The target is a predicted nucleotidyltransferase from Chloroflexota.

Target sequence, possibly a single domain: MSSPNDRTLEARLERAKEILAAHGVEFALLFGSFARGTARPWSDLDVAVYISEDVHAHMSALDLGRLAAELEIALGRSVDLLVLNTALERRPALTHRVLAEGRLFFCKDHERFVAFRARAIQRYLDTAFLRAMVQQAFEERLRTGRLAEEPPHEPRE

Starting nanobody, numbered sequentially along the chain: EVQLVESGGGLVQPGGSLTLSCAASGFISGSTNSAWYRQAPGKKRELVAYISIGGKTNYMDSVKGRFTISRDNAKNSVYLQMNSLRAEDTAVYYCAKWVFRDGTADDLITLYWGQGTLVTVSS

Predicted structure:
Amino acid sequence: MSSPNDRTLEARLERAKEILAAHGVEFALLFGSFARGTARPWSDLDVAVYISEDVHAHMSALDLGRLAAELEIALGRSVDLLVLNTALERRPALTHRVLAEGRLFFCKDHERFVAFRARAIQRYLDTAFLRAMVQQAFEERLRTGRLAEEPPHEPRE
Amino acid sequence: EVQLVESGGGLVQPGGSLTLSCAASGFISGSTNSAWYRQAPGKKRELVAYISIGGKTNYMDSVKGRFTISRDNAKNSVYLQMNSLRAEDTAVYYCAKWVFRDGTADDLITLYWGQGTLVTVSS
Repeated sequence: MSSPNDRTLEARLERAKEILAAHGVEFALLFGSFARGTARPWSDLDVAVYISEDVHAHMSALDLGRLAAELEIALGRSVDLLVLNTALERRPALTHRVLAEGRLFFCKDHERFVAFRARAIQRYLDTAFLRAMVQQAFEERLRTGRLAEEPPHEPRE
Repeated sequence: EVQLVESGGGLVQPGGSLTLSCAASGFISGSTNSAWYRQAPGKKRELVAYISIGGKTNYMDSVKGRFTISRDNAKNSVYLQMNSLRAEDTAVYYCAKWVFRDGTADDLITLYWGQGTLVTVSS
């Protein structure tokens, strides 16, 4: 049986789904402290949304701010809104973590969600190789004592 | 930290005018999107007026032509000039600002609210 706070959040999430649908959102997740179960009564809600590409392409700053404001009003607390449409390319590691740790609470088309998750995994793997190479180079510099050393001055022939 | 403080509310007769002010403190800049919302007794909070970072404005239909949103970046302030006030304009008015991490409204949006200022339009 859920606690009163859990039932209140669930009722507010149901109201939020109507708002999300009205703004062309295809799926949404809670992430951060609420998804991990470490949230306090005053904690911000971290909400990630994927908006249909046609709608997203035509959204202004006003449209996104209205979505965020309507969610805050419905949920009764501060919301940080992450837009997955652009985060996929700009923040692939964060996007991957949101999908791995987050709680999906709104989804119009499960196949589209699965496809997006596959894209996020691919983008994460594409950049993970580069991150591993950078880490290896950093570790090599530590082992050889070359961290912060300058390169040779005059390369010739 | 951002703090928003509204002022200028009060009691006014129908047809009167008021200017609401919203002063931001705690950091940055006139580079935010700003709005005025209002909440009448027993009603949901609703958008009244908006001004973008670039200065573009938008108004709800019932206030268009009567209300003007403006800003003064040097004073880190946003204003709502309210003219031809009507009984139905009675509400608590809230200043809101939203900040986009990359300045393009693309991936992370944080919203800040003031405490509200009461406007009463009464004969």

All structures and binding outcomes here are computer predictions, not measurements.

## Variant 1: Trp98Tyr

Problem: Is the nanobody's Trp98Tyr variant worth synthesizing if the goal is tighter binding?

Solution: Probably not; predicted binding is about unchanged. Trp98, in the binder's CDR3 loop, rests against the target's helical Leu62 and Gly65 and hydrogen-bonds to the backbone of target Ala61. Tyrosine keeps the packing without the hydrogen bond, which suggests that the bond is dispensable. The starting design remains the reference, the best design so far.

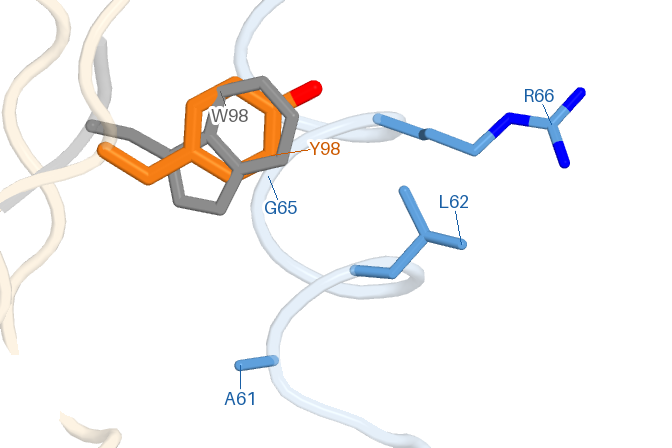
Trp98Tyr beside target Ala61, Leu62 and Gly65, with the old side chain gray, the new one orange and target residues blue. Dashes in these pictures mark polar contacts in a single prediction; the text goes by what most predictions agree on, which may be fewer bonds.

## Variant 2: Thr110His/Leu111Tyr

Problem: What does Thr110His/Leu111Tyr do to affinity for the target?

Solution: It lowers predicted affinity sharply. In the reference CDR3, Thr110 hydrogen-bonds to target Asp80, and Leu111 lies against target Ala69 and Glu72. The variant cannot be placed reliably on the target, so its contacts are unknown. The rings may be too bulky here, though neither substitution can be blamed alone. Both are dropped.

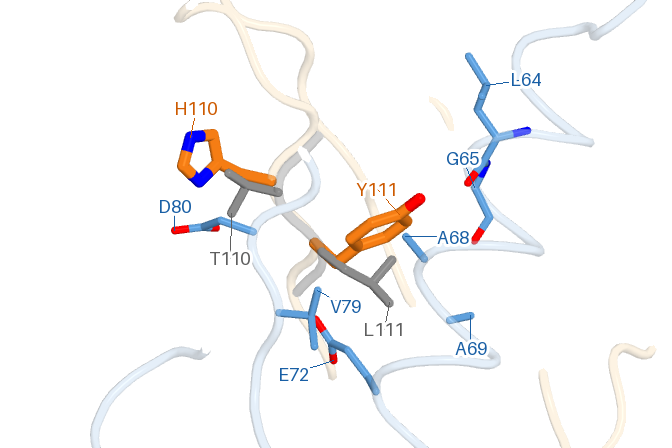
Thr110His/Leu111Tyr laid onto the reference pose, near target Ala69, Glu72 and Asp80.

## Variant 3: Asp107Glu/Leu111Asp

Problem: In brief, what is the effect of Asp107Glu/Leu111Asp on binding?

Solution: Strongly negative, as modelled. Asp107 in CDR3 pairs its backbone with target Val83 and forms a salt bridge with target Arg91. Glutamate lengthens that side chain, while aspartate at 111 would put a negative charge near target Glu72 in place of a hydrophobic contact. Repulsion is plausible, but no dependable structure emerges and the two effects cannot be separated. The reference stands.

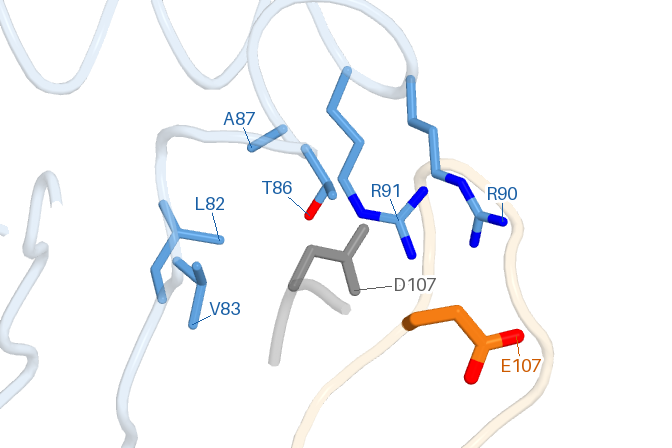
Asp107Glu laid onto the reference pose, near target Val83, Ala87 and Arg91.

## Variant 4: Asp107Thr

Problem: Does the Asp107Thr variant retain less affinity than the reference?

Solution: No, it is predicted to hold more. Threonine gives up the salt bridge to target Arg91, keeps the backbone pairing with Val83 and the contact with Ala87, and adds a hydrogen bond to target Thr86. That bond may help, as may threonine's preference for an extended backbone, which suits pairing with a target strand. Asp107Thr is carried forward.

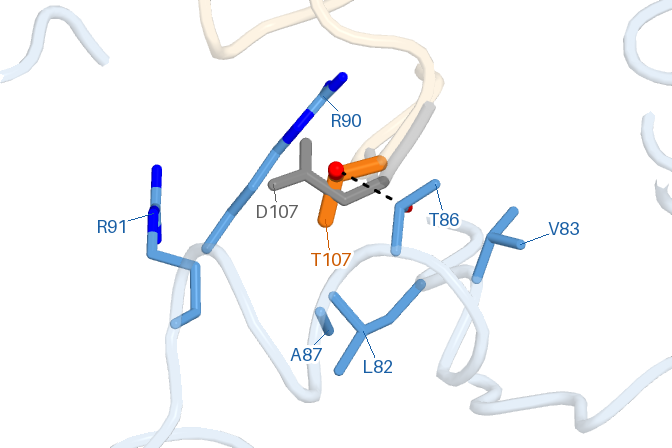
Asp107Thr among target Val83, Thr86, Ala87 and Arg91.

## Variant 5: Thr110Lys

Problem: True or false: Thr110Lys would boost the binder's affinity.

Solution: True, computed affinity goes up. Where threonine offers a hydrogen bond to target Asp80, lysine forms salt bridges with both Asp80 and Asp44 of the target. A long, positive side chain appears to suit this acidic patch, even though binder Asp106 loses a salt bridge with target Arg90. Thr110Lys joins Asp107Thr in the reference.

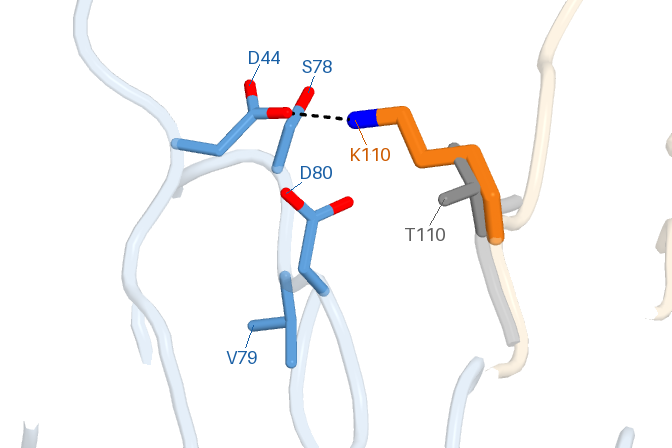
Thr110Lys with target Asp44, Ser78 and Asp80.

## Variant 6: Trp98Tyr/Thr107Asp

Problem: How does Trp98Tyr/Thr107Asp rate as a modification?

Solution: Harmful to predicted binding, most likely. Tyr98 loses tryptophan's hold on target Ala61. Asp107 regains the salt bridge with target Arg91 but forfeits the hydrogen bond to target Thr86. Since Trp98Tyr alone is neutral in variant 1 and Asp107Thr helps in variant 4, the reversal at 107 is the likelier cause. Neither substitution is kept.

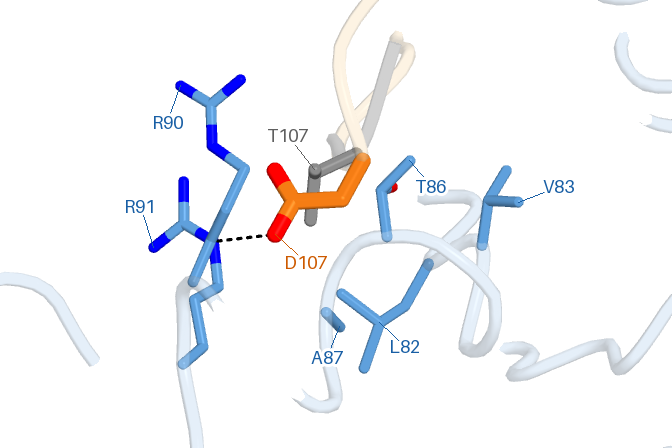
Thr107Asp beside target Thr86, Ala87 and Arg91.

## Variant 7: Trp98Phe/Leu111Val

Problem: Is Trp98Phe/Leu111Val worth synthesizing for tighter binding?

Solution: Yes, likely so, as predicted binding improves. Phe98 stays on target Gly65 but leaves Ala61 and Leu62. Val111 sits on target Ala68 and Ala69, whereas leucine reaches Ala69 and Glu72. Elsewhere, binder Asp102 gains a salt bridge with target Arg91, while binder Tyr37 and Ile109 lose touch with target Ala69 and Leu64, respectively.

Glycine and alanine make this face of the helix fairly flat, and more compact hydrophobic residues may fit it better. Neither substitution is tested alone, so the credit belongs to the pair, and both enter the reference.

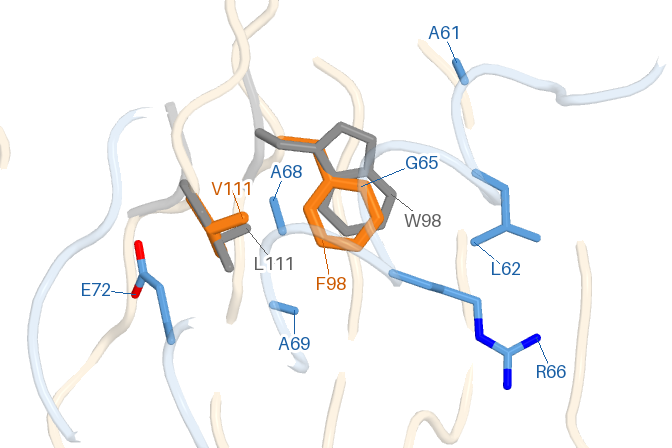
Trp98Phe/Leu111Val along target Gly65, Ala68, Ala69 and Glu72.

## Variant 8: Phe98Lys

Problem: What does Phe98Lys do to affinity?

Solution: It is expected to lower it greatly. Target Gly65 has no side chain, so the ring of Phe98 can lie close against the helix. A flexible, charged lysine is probably a poor cover for that surface, although the variant's own position on the target is uncertain. Phe98 stays.

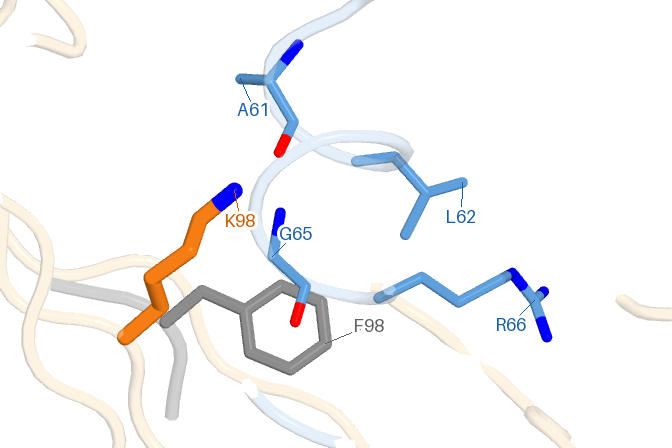
Phe98Lys near target Leu62, Gly65 and Arg66.

## Variant 9: Thr107Leu

Problem: What is the predicted effect of Thr107Leu on binding?

Solution: Neutral. Leucine preserves the backbone pairing with target Val83 and loses the hydrogen bond to Thr86, instead touching target Leu82, Thr86, Ala87 and Arg91. Broader packing may make up for the missing polar contact. The reference keeps Thr107.

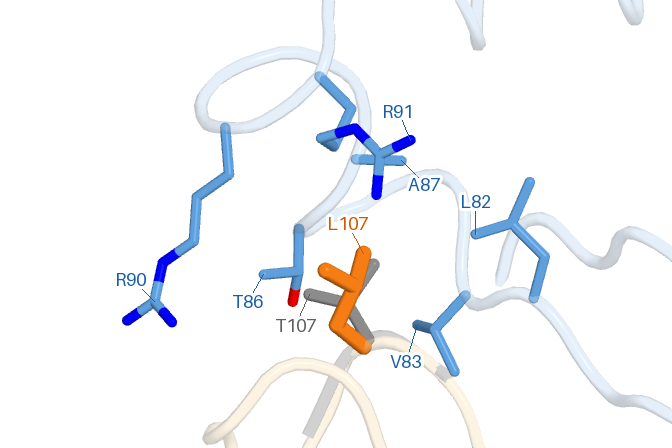
Thr107Leu among target Leu82, Thr86, Ala87 and Arg91.

## Variant 10: Ile109Thr

Problem: Does the Ile109Thr variant retain less affinity than the reference?

Solution: Yes, far less by prediction. Ile109 in CDR3 nestles against target Ala68 and Leu81 and pairs its backbone with Leu81, linking the helix and strand parts of the site. Threonine is also branched, but smaller and polar, so it probably cannot supply the same hydrophobic anchor. No trustworthy bound arrangement is found, and Ile109 is retained.

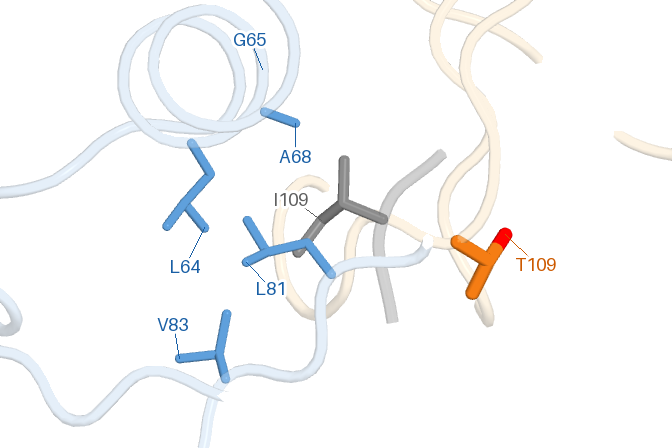
Ile109Thr laid onto the reference pose, near target Leu64, Ala68 and Leu81.

## Variant 11: Thr107Gly/Lys110Thr

Problem: True or false: Thr107Gly/Lys110Thr would boost affinity.

Solution: False; modelled affinity falls steeply. Gly107 makes a backbone hydrogen bond to target Thr86 but loses the pairing with Val83 and the contact with Ala87. Thr110 offers only a hydrogen bond to target Asp80, replacing lysine's salt bridges to Asp44 and Asp80 and its hydrogen bond to Ser78. This undoes an earlier gain, and glycine's flexibility may add to the cost by loosening the paired backbone. Both are discarded.

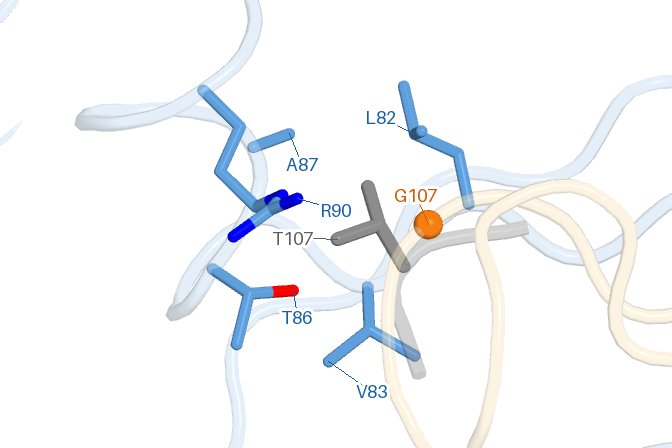
Thr107Gly beside target Val83, Thr86 and Ala87.

## Variant 12: Asp106Pro

Problem: How does Asp106Pro rate as a modification?

Solution: Most likely neutral for predicted binding. Asp106 in CDR3 only grazes the target. Proline leans on target Leu64 and makes a backbone hydrogen bond to Thr86, but binder Phe100 loses its own contact with Leu64, and binder Arg101 loses a salt bridge with target Asp80. Gains and losses may cancel, and the reference is unchanged.

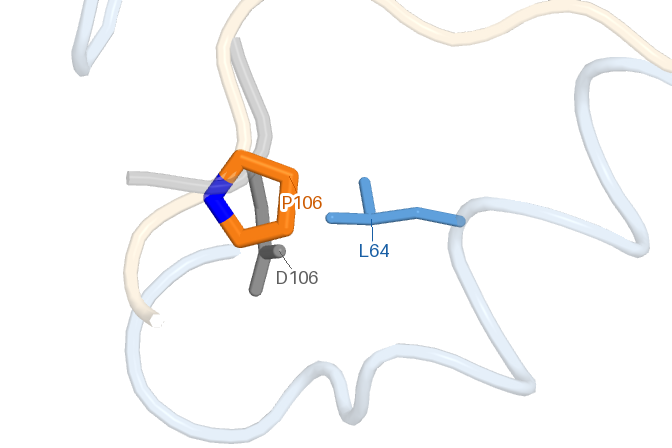
Asp106Pro next to target Leu64.

## Variant 13: Phe98Leu

Problem: Is Phe98Leu worth synthesizing for tighter binding?

Solution: No, it is predicted to bind much worse. Both residues touch target Gly65, so the contacts do not explain the drop. Tryptophan, tyrosine and phenylalanine are all accommodated at 98, whereas lysine and leucine are not, suggesting that a flat aromatic ring matters beyond hydrophobicity alone. Phe98 remains.

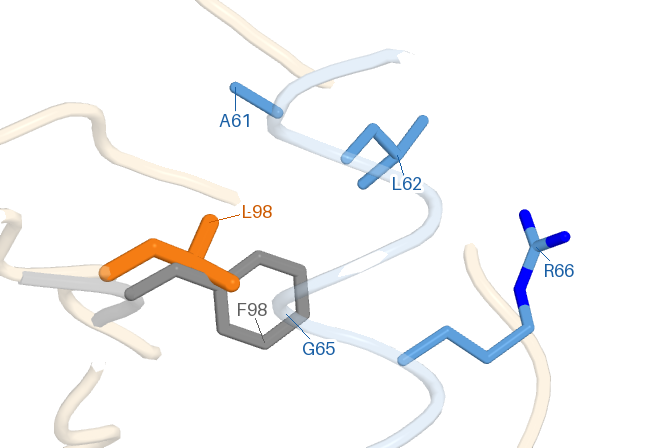
Phe98Leu near target Ala61, Leu62 and Gly65.

## Variant 14: Leu108Tyr

Problem: What does Leu108Tyr do to affinity?

Solution: It leaves computed affinity about unchanged. Leu108 in CDR3 contacts target Leu82, and the larger tyrosine also reaches target Leu81 and Leu94. Meanwhile, binder Lys110 loses its salt bridge with target Asp80, which may offset the added packing. The substitution is not adopted.

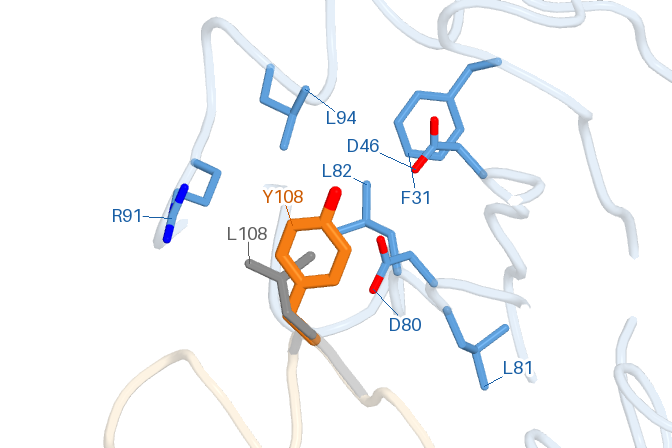
Leu108Tyr among target Asp80, Leu81, Leu82 and Leu94.

## Variant 15: Ile109Leu

Problem: What is the expected effect of Ile109Leu on binding?

Solution: Neutral. Leucine keeps the contacts with target Ala68 and Leu81, including the backbone pairing, and adds Leu64. In the binder's framework, Tyr37 regains target Ala69 while Trp113 loses target Ile73. Set beside Ile109Thr, this suggests that hydrophobic bulk matters more at 109 than the exact branching. The reference keeps isoleucine.

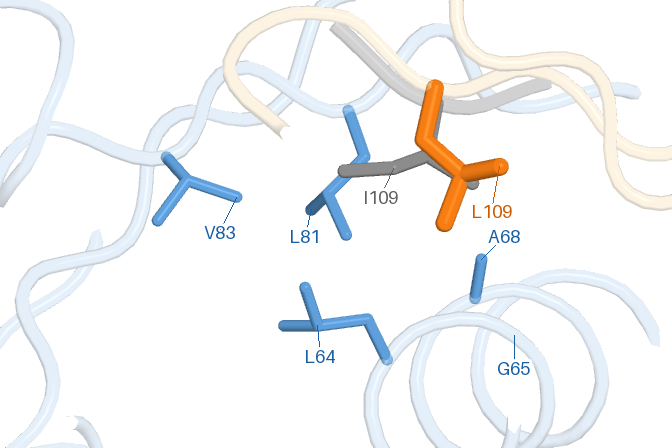
Ile109Leu with target Leu64, Ala68 and Leu81.

## Variant 16: Thr107Ala

Problem: Does the Thr107Ala variant retain less affinity than the reference?

Solution: No, it is predicted to retain about the same. Alanine loses the hydrogen bond to target Thr86, yet touches Thr86 and Ala87 and keeps the backbone pairing with Val83. Binder Ile109 gains contact with target Leu64, and binder Arg101 loses its salt bridge with target Asp80.

Since alanine and leucine both match threonine, neither its hydroxyl nor its branching seems essential. The gain in variant 4 may owe more to removing aspartate, which is costly to strip of water and poorly suited to strands. Thr107 stays.

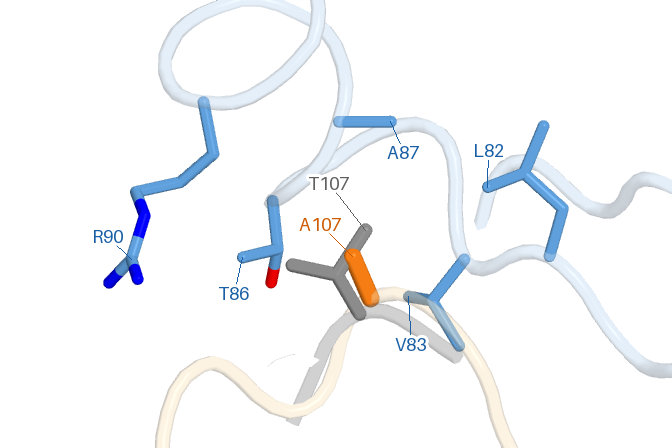
Thr107Ala beside target Val83, Thr86 and Ala87.

## The resulting design

The best design is variant 7, which carries Trp98Phe/Asp107Thr/Thr110Lys/Leu111Val. It is predicted to bind far better than the starting nanobody, and its interface is modelled with confidence.

Final sequence: EVQLVESGGGLVQPGGSLTLSCAASGFISGSTNSAWYRQAPGKKRELVAYISIGGKTNYMDSVKGRFTISRDNAKNSVYLQMNSLRAEDTAVYYCAKFVFRDGTADTLIKVYWGQGTLVTVSS

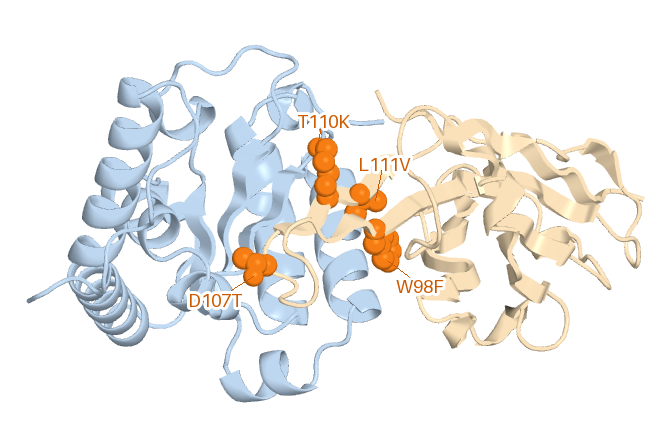
The whole final complex, with the target pale blue, the binder pale orange and the side chains that differ from the start as orange spheres.

## What this target wants

The predictions favor a CDR3 that pairs its backbone with the target strand at Leu81 and Val83, through binder positions 109 and 107, while covering the neighboring helix. Binder Tyr50 and Asn58 in CDR2 and Arg45, Leu47 and Trp113 in the framework also touch that helix, though no variant tests them.

The favored side chains are an aromatic ring at 98 over target Gly65, isoleucine or leucine at 109 against target Ala68 and Leu81, and lysine at 110 facing target Asp44 and Asp80. A compact hydrophobic residue suits 111, with valine doing best in combination with Phe98. Position 107 accepts uncharged threonine, alanine or leucine, while proline at 106 and tyrosine at 108 are tolerated without predicted gain.

The predictions argue against lysine or leucine at 98, threonine at 109 and aspartate at 107. Glycine or glutamate at 107, histidine at 110 and tyrosine or aspartate at 111 are also suspect, although each appears only alongside another substitution.